Biochemist: A tryptophan on one of the target's helices sits in the middle of this site. The target is a helix-turn-helix transcriptional regulator from Lactobacillaceae: MQDSSAFNIKSARVKAGFSQEQMANKLKMSRQTYREYENGRRVFRVDKAWEFSCLCNIPFKQIIFFEDNYTSSVVMKRKEQLECTK

The starting binder is a nanobody, numbered sequentially along its chain: EVQLVESGGGLVQPGRSLTLSCAASGFTFSAYPMGWYRQAPGKQRELVAAIDSSYGLYADSVKGRFTISRDNAKNSIYLQMNSLRPEDTALYYCARPNKDRNGNLHPVWGQGTQVTVSS

Here is the predicted structure of the unmutated complex.
Amino acid sequence: MQDSSAFNIKSARVKAGFSQEQMANKLKMSRQTYREYENGRRVFRVDKAWEFSCLCNIPFKQIIFFEDNYTSSVVMKRKEQLECTK
Amino acid sequence: EVQLVESGGGLVQPGRSLTLSCAASGFTFSAYPMGWYRQAPGKQRELVAAIDSSYGLYADSVKGRFTISRDNAKNSIYLQMNSLRPEDTALYYCARPNKDRNGNLHPVWGQGTQVTVSS
């Protein structure tokens, strides 16, 4: 079940069931460019961040679009049912 | 059928304010995030502001000047536009997210309301 949850770009994509190539195509960019966002080398501008959130069906506030410490959140069983604050 | 009807546009002088409204029908309004987009002549349609539940986000060009809000009881979203500039001149659209059968984004749009900022 879920209460509040936080996703990074990768976990949001995986939860939504898209490959990197599929997500890149839906965002109208190359797979290589998309990987730069997923790896934290680029940060989505608000329009692409919004599109990404809509594609994933995850509330915008639940997605972290940049972070330096993603690896610290290794184990989680959070879900995406309803809305949640970030 | 999903319908989005924008209103509140007009001709205003630089530095003035306007409030846009969008009345929605034909879907469970509270279950969807909503957005305001705009399109100036010769330019692509761009996101201006979006709202999820009660949390709003904004394009850099309007941050600090525009405020998005929603009233789920009235199935409506609003855009308060302060300190208007000539560069804000555009047709403003209310939008609801939507995906086609291939999973690509194809928002549902209203017909738009014109905002013209001119001296």

How do they meet?

Structural biologist: Every structure and binding effect here is predicted, and none is measured. That tryptophan, W50, touches binder P33, L47, A50 and L57. The binder's CDR2 loop also meets target P59, F60 and K61, while CDR3 lies against target E51, C54 and L55 and reaches K26 and N57. Each round is compared with the best design so far, the reference.

Biochemist: In CDR1, A31 has no steady contact and P33 rests on target W50. After A31→V + P33→S, how well does the nanobody bind?

Structural biologist: Probably better, and this becomes the reference. S33 lies against target W50 and hydrogen-bonds to it, while V31 forms a backbone hydrogen bond with target E83. The pose shifts, bringing binder Y37 onto W50 and trading several other contacts, so neither replacement can take sole credit.

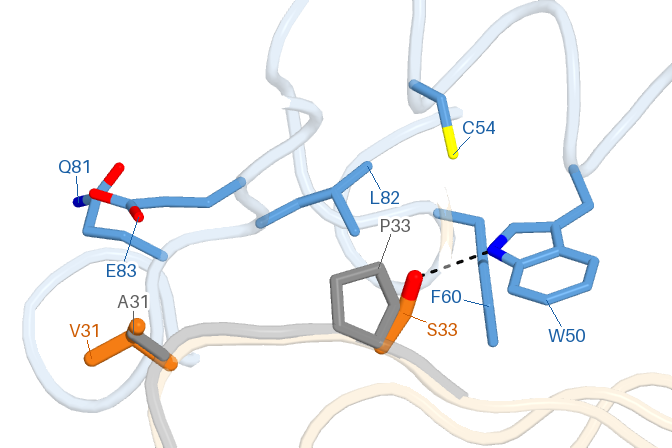
A31→V + P33→S near target W50 and E83, with old side chains gray, new ones orange and target residues blue. The close-ups each come from a single predicted structure, whose polar contacts are dashed; the description keeps to bonds found in a majority of the models.

Biochemist: K99 in CDR3 hydrogen-bonds to target N57 and the backbones of C54 and T85, and touches C84. What does K99→L do to affinity?

Structural biologist: It is predicted to reduce it. Leucine only grazes target C54 and L55, and binder L105 loses both. Its side chain cannot donate hydrogen bonds, which may contribute.

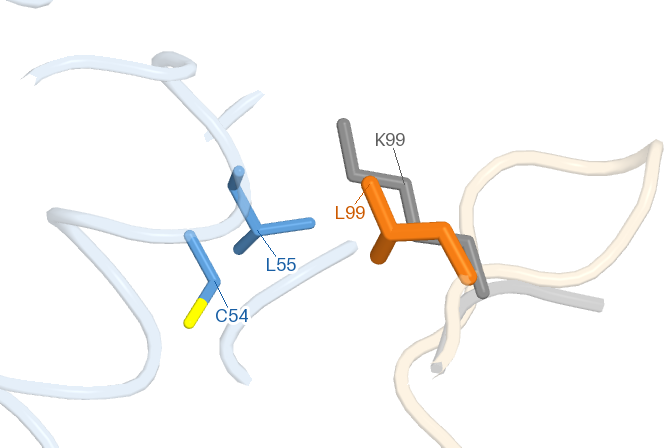
K99→L beside target C54 and L55.

Biochemist: Binder L105 sits against target E51, C54 and L55, near the lysine's hydrogen bonds. Predict the consequence of K99→H + L105→I for engagement.

Structural biologist: Probably far weaker engagement. No reliable pose emerges, so there are no contacts to interpret, and the two effects cannot be separated.

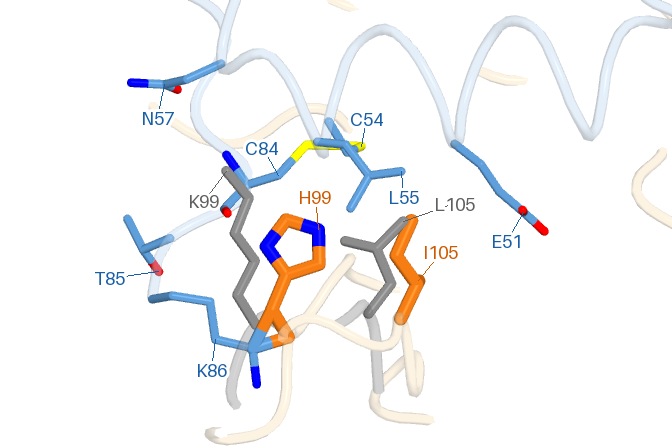
K99→H + L105→I with target E51, C54, L55 and N57.

Biochemist: Y32 in CDR1 hydrogen-bonds to target T85, as K99 does. How well does the binder hold after Y32→N + K99→N?

Structural biologist: Probably much less well. N32 has no stable contact, and N99 keeps only the bond to target C54's backbone. Binder N104 gains a bond to target K26, apparently too little to compensate.

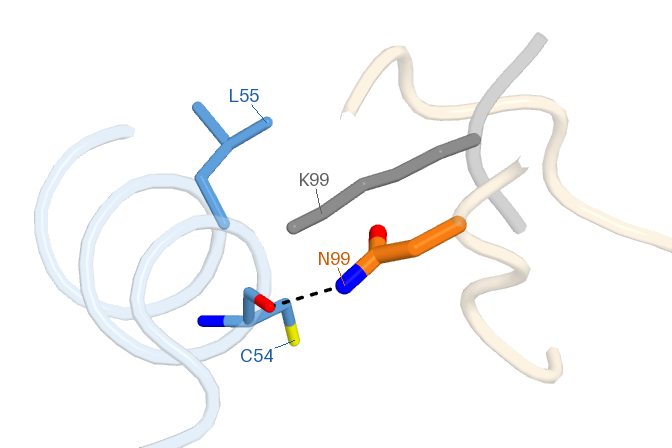
K99→N beside target C54 and L55.

Biochemist: What does K99→Y alone do to affinity, putting a ring where lysine reaches target C54 and N57?

Structural biologist: It sharply reduces predicted affinity, and the binder cannot be placed with confidence. Tyrosine can hydrogen-bond, but may be a poor substitute for a slender, flexible chain with a charged tip.

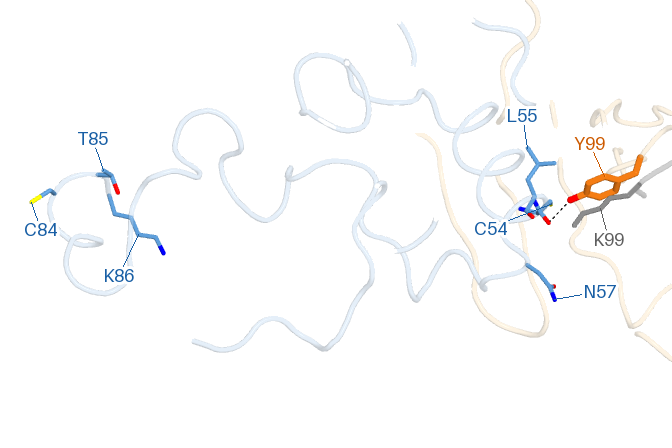
K99→Y with target C54, L55, N57 and T85.

Biochemist: N98 in CDR3 only brushes target T85 and K86. What do you predict for engagement with N98→V?

Structural biologist: Probably weaker engagement. Valine makes no lasting contact, binder A50 leaves target F60, and binder K99 gains contacts with target L55. These changes don't clearly explain the loss.

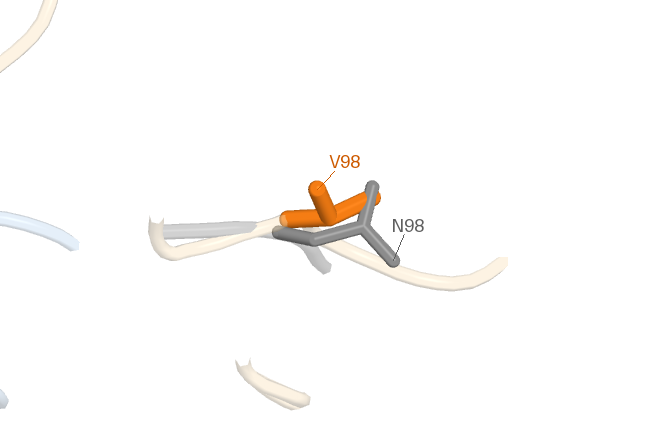
N98→V, with no target residue close enough to be drawn.

Biochemist: After Y32→N by itself, replacing the tyrosine bonded to target T85, how well does it bind?

Structural biologist: Probably less well. The bond disappears, presumably because asparagine is too short. The loss is smaller than with Y32→N + K99→N, suggesting that the lysine replacement does harm of its own there.

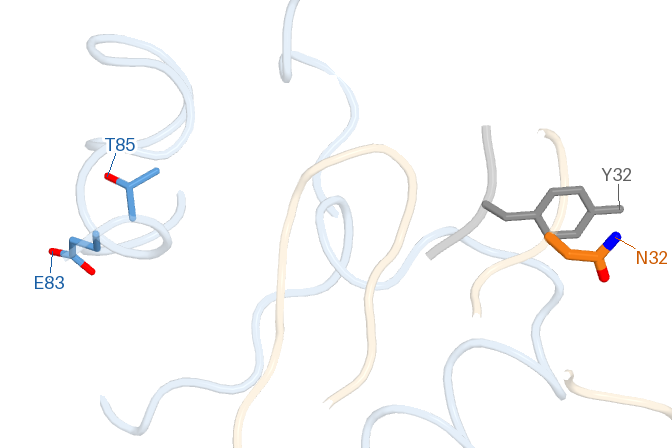
Y32→N near target E83 and T85.

Biochemist: P107 in CDR3 has no steady partner on the target. What does P107→F do to affinity?

Structural biologist: It raises predicted affinity, and F107 joins the reference. The ring settles against target W50 and E51, and binder N104 gains a hydrogen bond to target K26. Phenylalanine likely covers surface around the tryptophan that proline cannot reach.

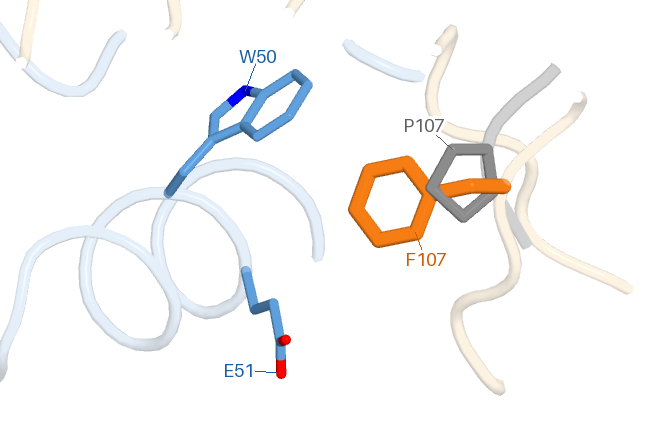
P107→F beside target W50 and E51.

Biochemist: S54 in CDR2 skims target K61, and P97 in CDR3 rests against target W50 and C54. Predict the consequence of S54→W + P97→W.

Structural biologist: Probably much weaker engagement, with no dependable pose. Two bulky rings may overcrowd the interface, though either could be responsible.

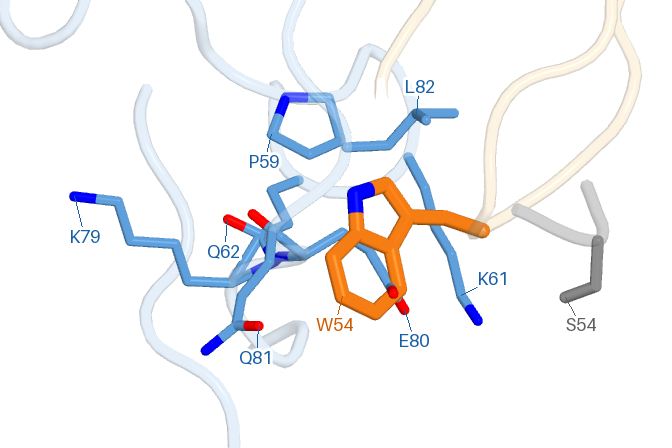
S54→W laid onto the reference pose, near target P59, K61 and Q62.

Biochemist: Y55 in CDR2 lies against target F60 and K61. How good is binding after Y55→F?

Structural biologist: Probably about as good as before, so the reference keeps tyrosine. Phenylalanine touches the same pair, which suggests that the hydroxyl adds little.

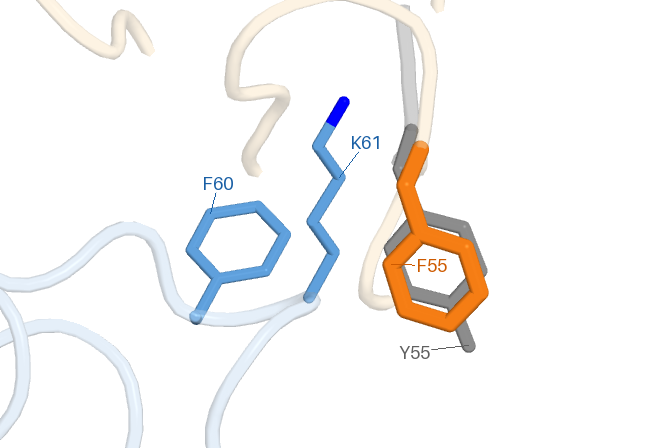
Y55→F beside target F60 and K61.

Biochemist: L57, also in CDR2, contacts target V46 and F60. What does L57→K do to affinity?

Structural biologist: It is expected to reduce it greatly. The pose becomes uncertain, plausibly because burying a charge against that nonpolar patch is costly.

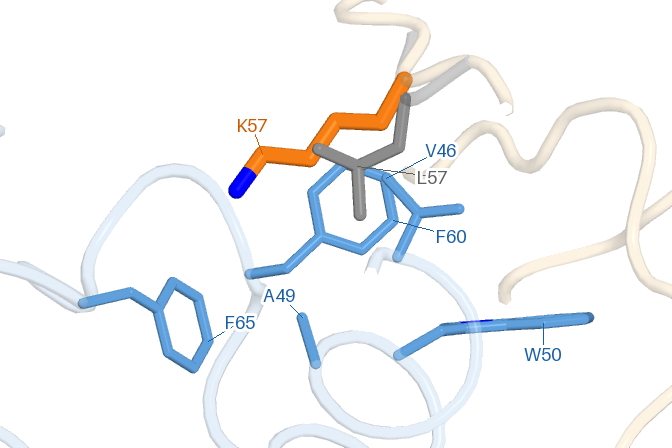
L57→K laid onto the reference pose, near target V46, W50 and F60.

Biochemist: The backbone of N102 in CDR3 hydrogen-bonds to target K26. What is your prediction for N102→D?

Structural biologist: Probably no change in engagement, and N102 stays. Aspartate keeps the bond, as one might expect for a backbone contact, and its charge brings no evident benefit.

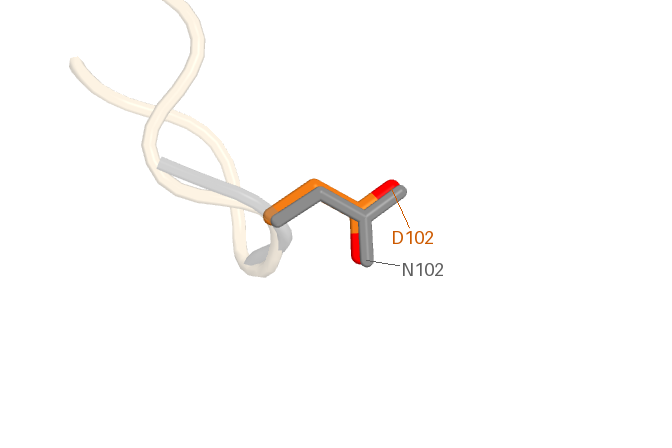
N102→D, with no target residue near enough to be drawn.

Biochemist: In the current reference, V31 has no steady contact, while S33 touches and hydrogen-bonds to target W50. After V31→S + S33→P, how well does it bind?

Structural biologist: Probably about as well, so the reference stands. S31 finds no partner, and P33 touches W50 without the bond. Binder Y37 and P97 lose W50, and K99 loses its bond to target C54. The contacts don't explain why this costs so little, but the serine's bond appears dispensable here.

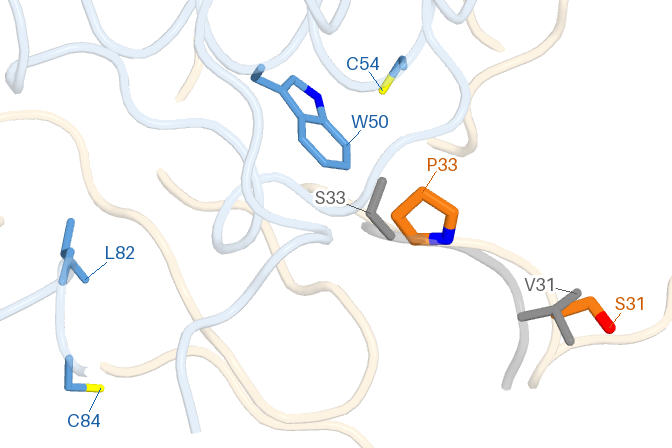
V31→S + S33→P near target W50, C54, L82 and C84.

Biochemist: G103 in CDR3 bonds to target K26 through its backbone. What does G103→R do to affinity?

Structural biologist: It raises it in the predictions, and R103 is carried forward. Arginine hydrogen-bonds to the backbone of target A16 and lies against F18. Its length seems to extend the interface to a patch beyond glycine's reach.

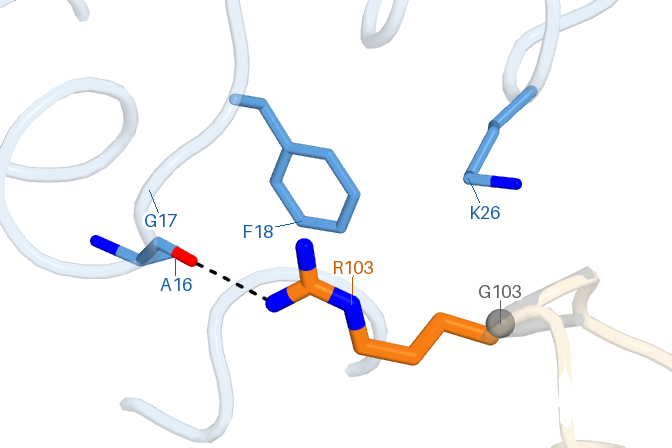
G103→R with target A16, G17, F18 and K26.

Biochemist: Back at the leucine touching target V46 and F60, predict the consequence of L57→V.

Structural biologist: Probably unchanged engagement, and leucine stays. Valine keeps both partners, although the pose shifts, binder A50 and D52 lose target F60, and D52 also loses K61. Set beside L57→K, this suggests that nonpolar character matters more than exact size.

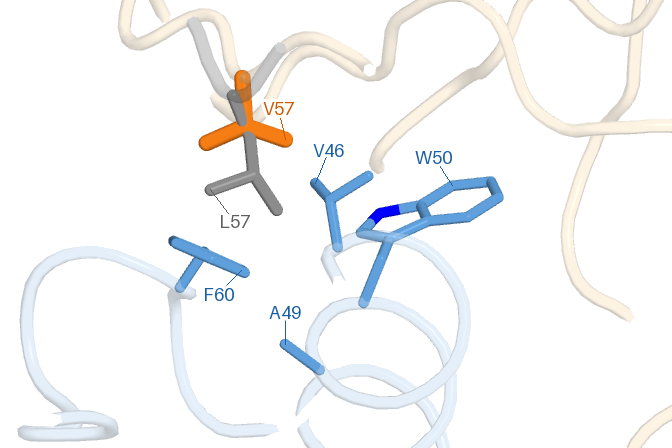
L57→V near target V46, A49, W50 and F60.

Biochemist: Binder P97 touches target W50 and C54, while K99 now bonds to C54's backbone and touches target L55. How well does it bind after P97→W + K99→L?

Structural biologist: Probably far less well, and no trustworthy pose emerges. K99→L is unfavorable alone in an earlier reference, and tryptophan may add crowding, but no variant isolates P97→W.

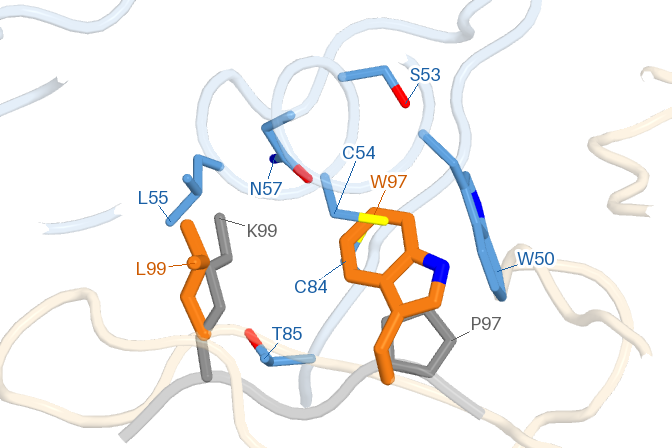
P97→W + K99→L laid onto the reference pose, near target W50, C54, L55 and N57.

Biochemist: Which design ranks highest overall?

Structural biologist: The one carrying A31→V + P33→S + G103→R + P107→F, predicted to bind far better than the start, with a confidently modelled interface: EVQLVESGGGLVQPGRSLTLSCAASGFTFSVYSMGWYRQAPGKQRELVAAIDSSYGLYADSVKGRFTISRDNAKNSIYLQMNSLRPEDTALYYCARPNKDRNRNLHFVWGQGTQVTVSS

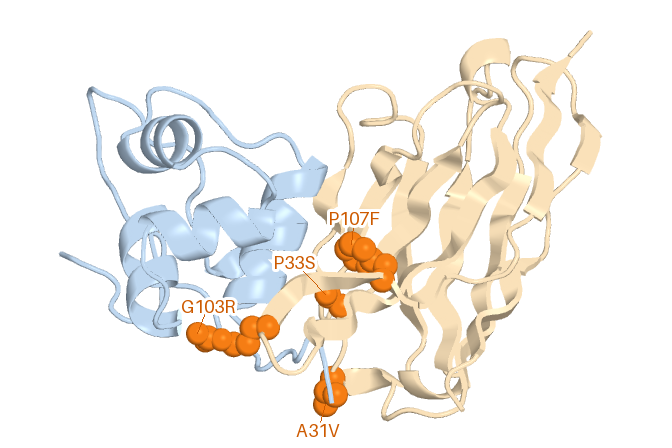
The whole final complex, with the target pale blue, the binder pale orange and side chains that differ from the start as orange spheres.

Biochemist: So what does this target want from a binder?

Structural biologist: The predictions favor surrounding target W50 with compact residues at binder positions 33, 50 and 97, framework Y37 and L47, and an aromatic ring at 107. Around target F60, they favor a ring at binder 55, with or without a hydroxyl, and leucine or valine at 57. In CDR3, they favor lysine at 99 beside L105 on target C54 and L55, hydrogen bonds to target K26, and arginine at 103 reaching target A16 and F18.

On the binder, they disfavor lysine at 57, asparagine at 32, valine at 98 and every variant that gives up K99. Tryptophan at 54 or 97 and isoleucine at 105 also look risky, though each appears only alongside another replacement.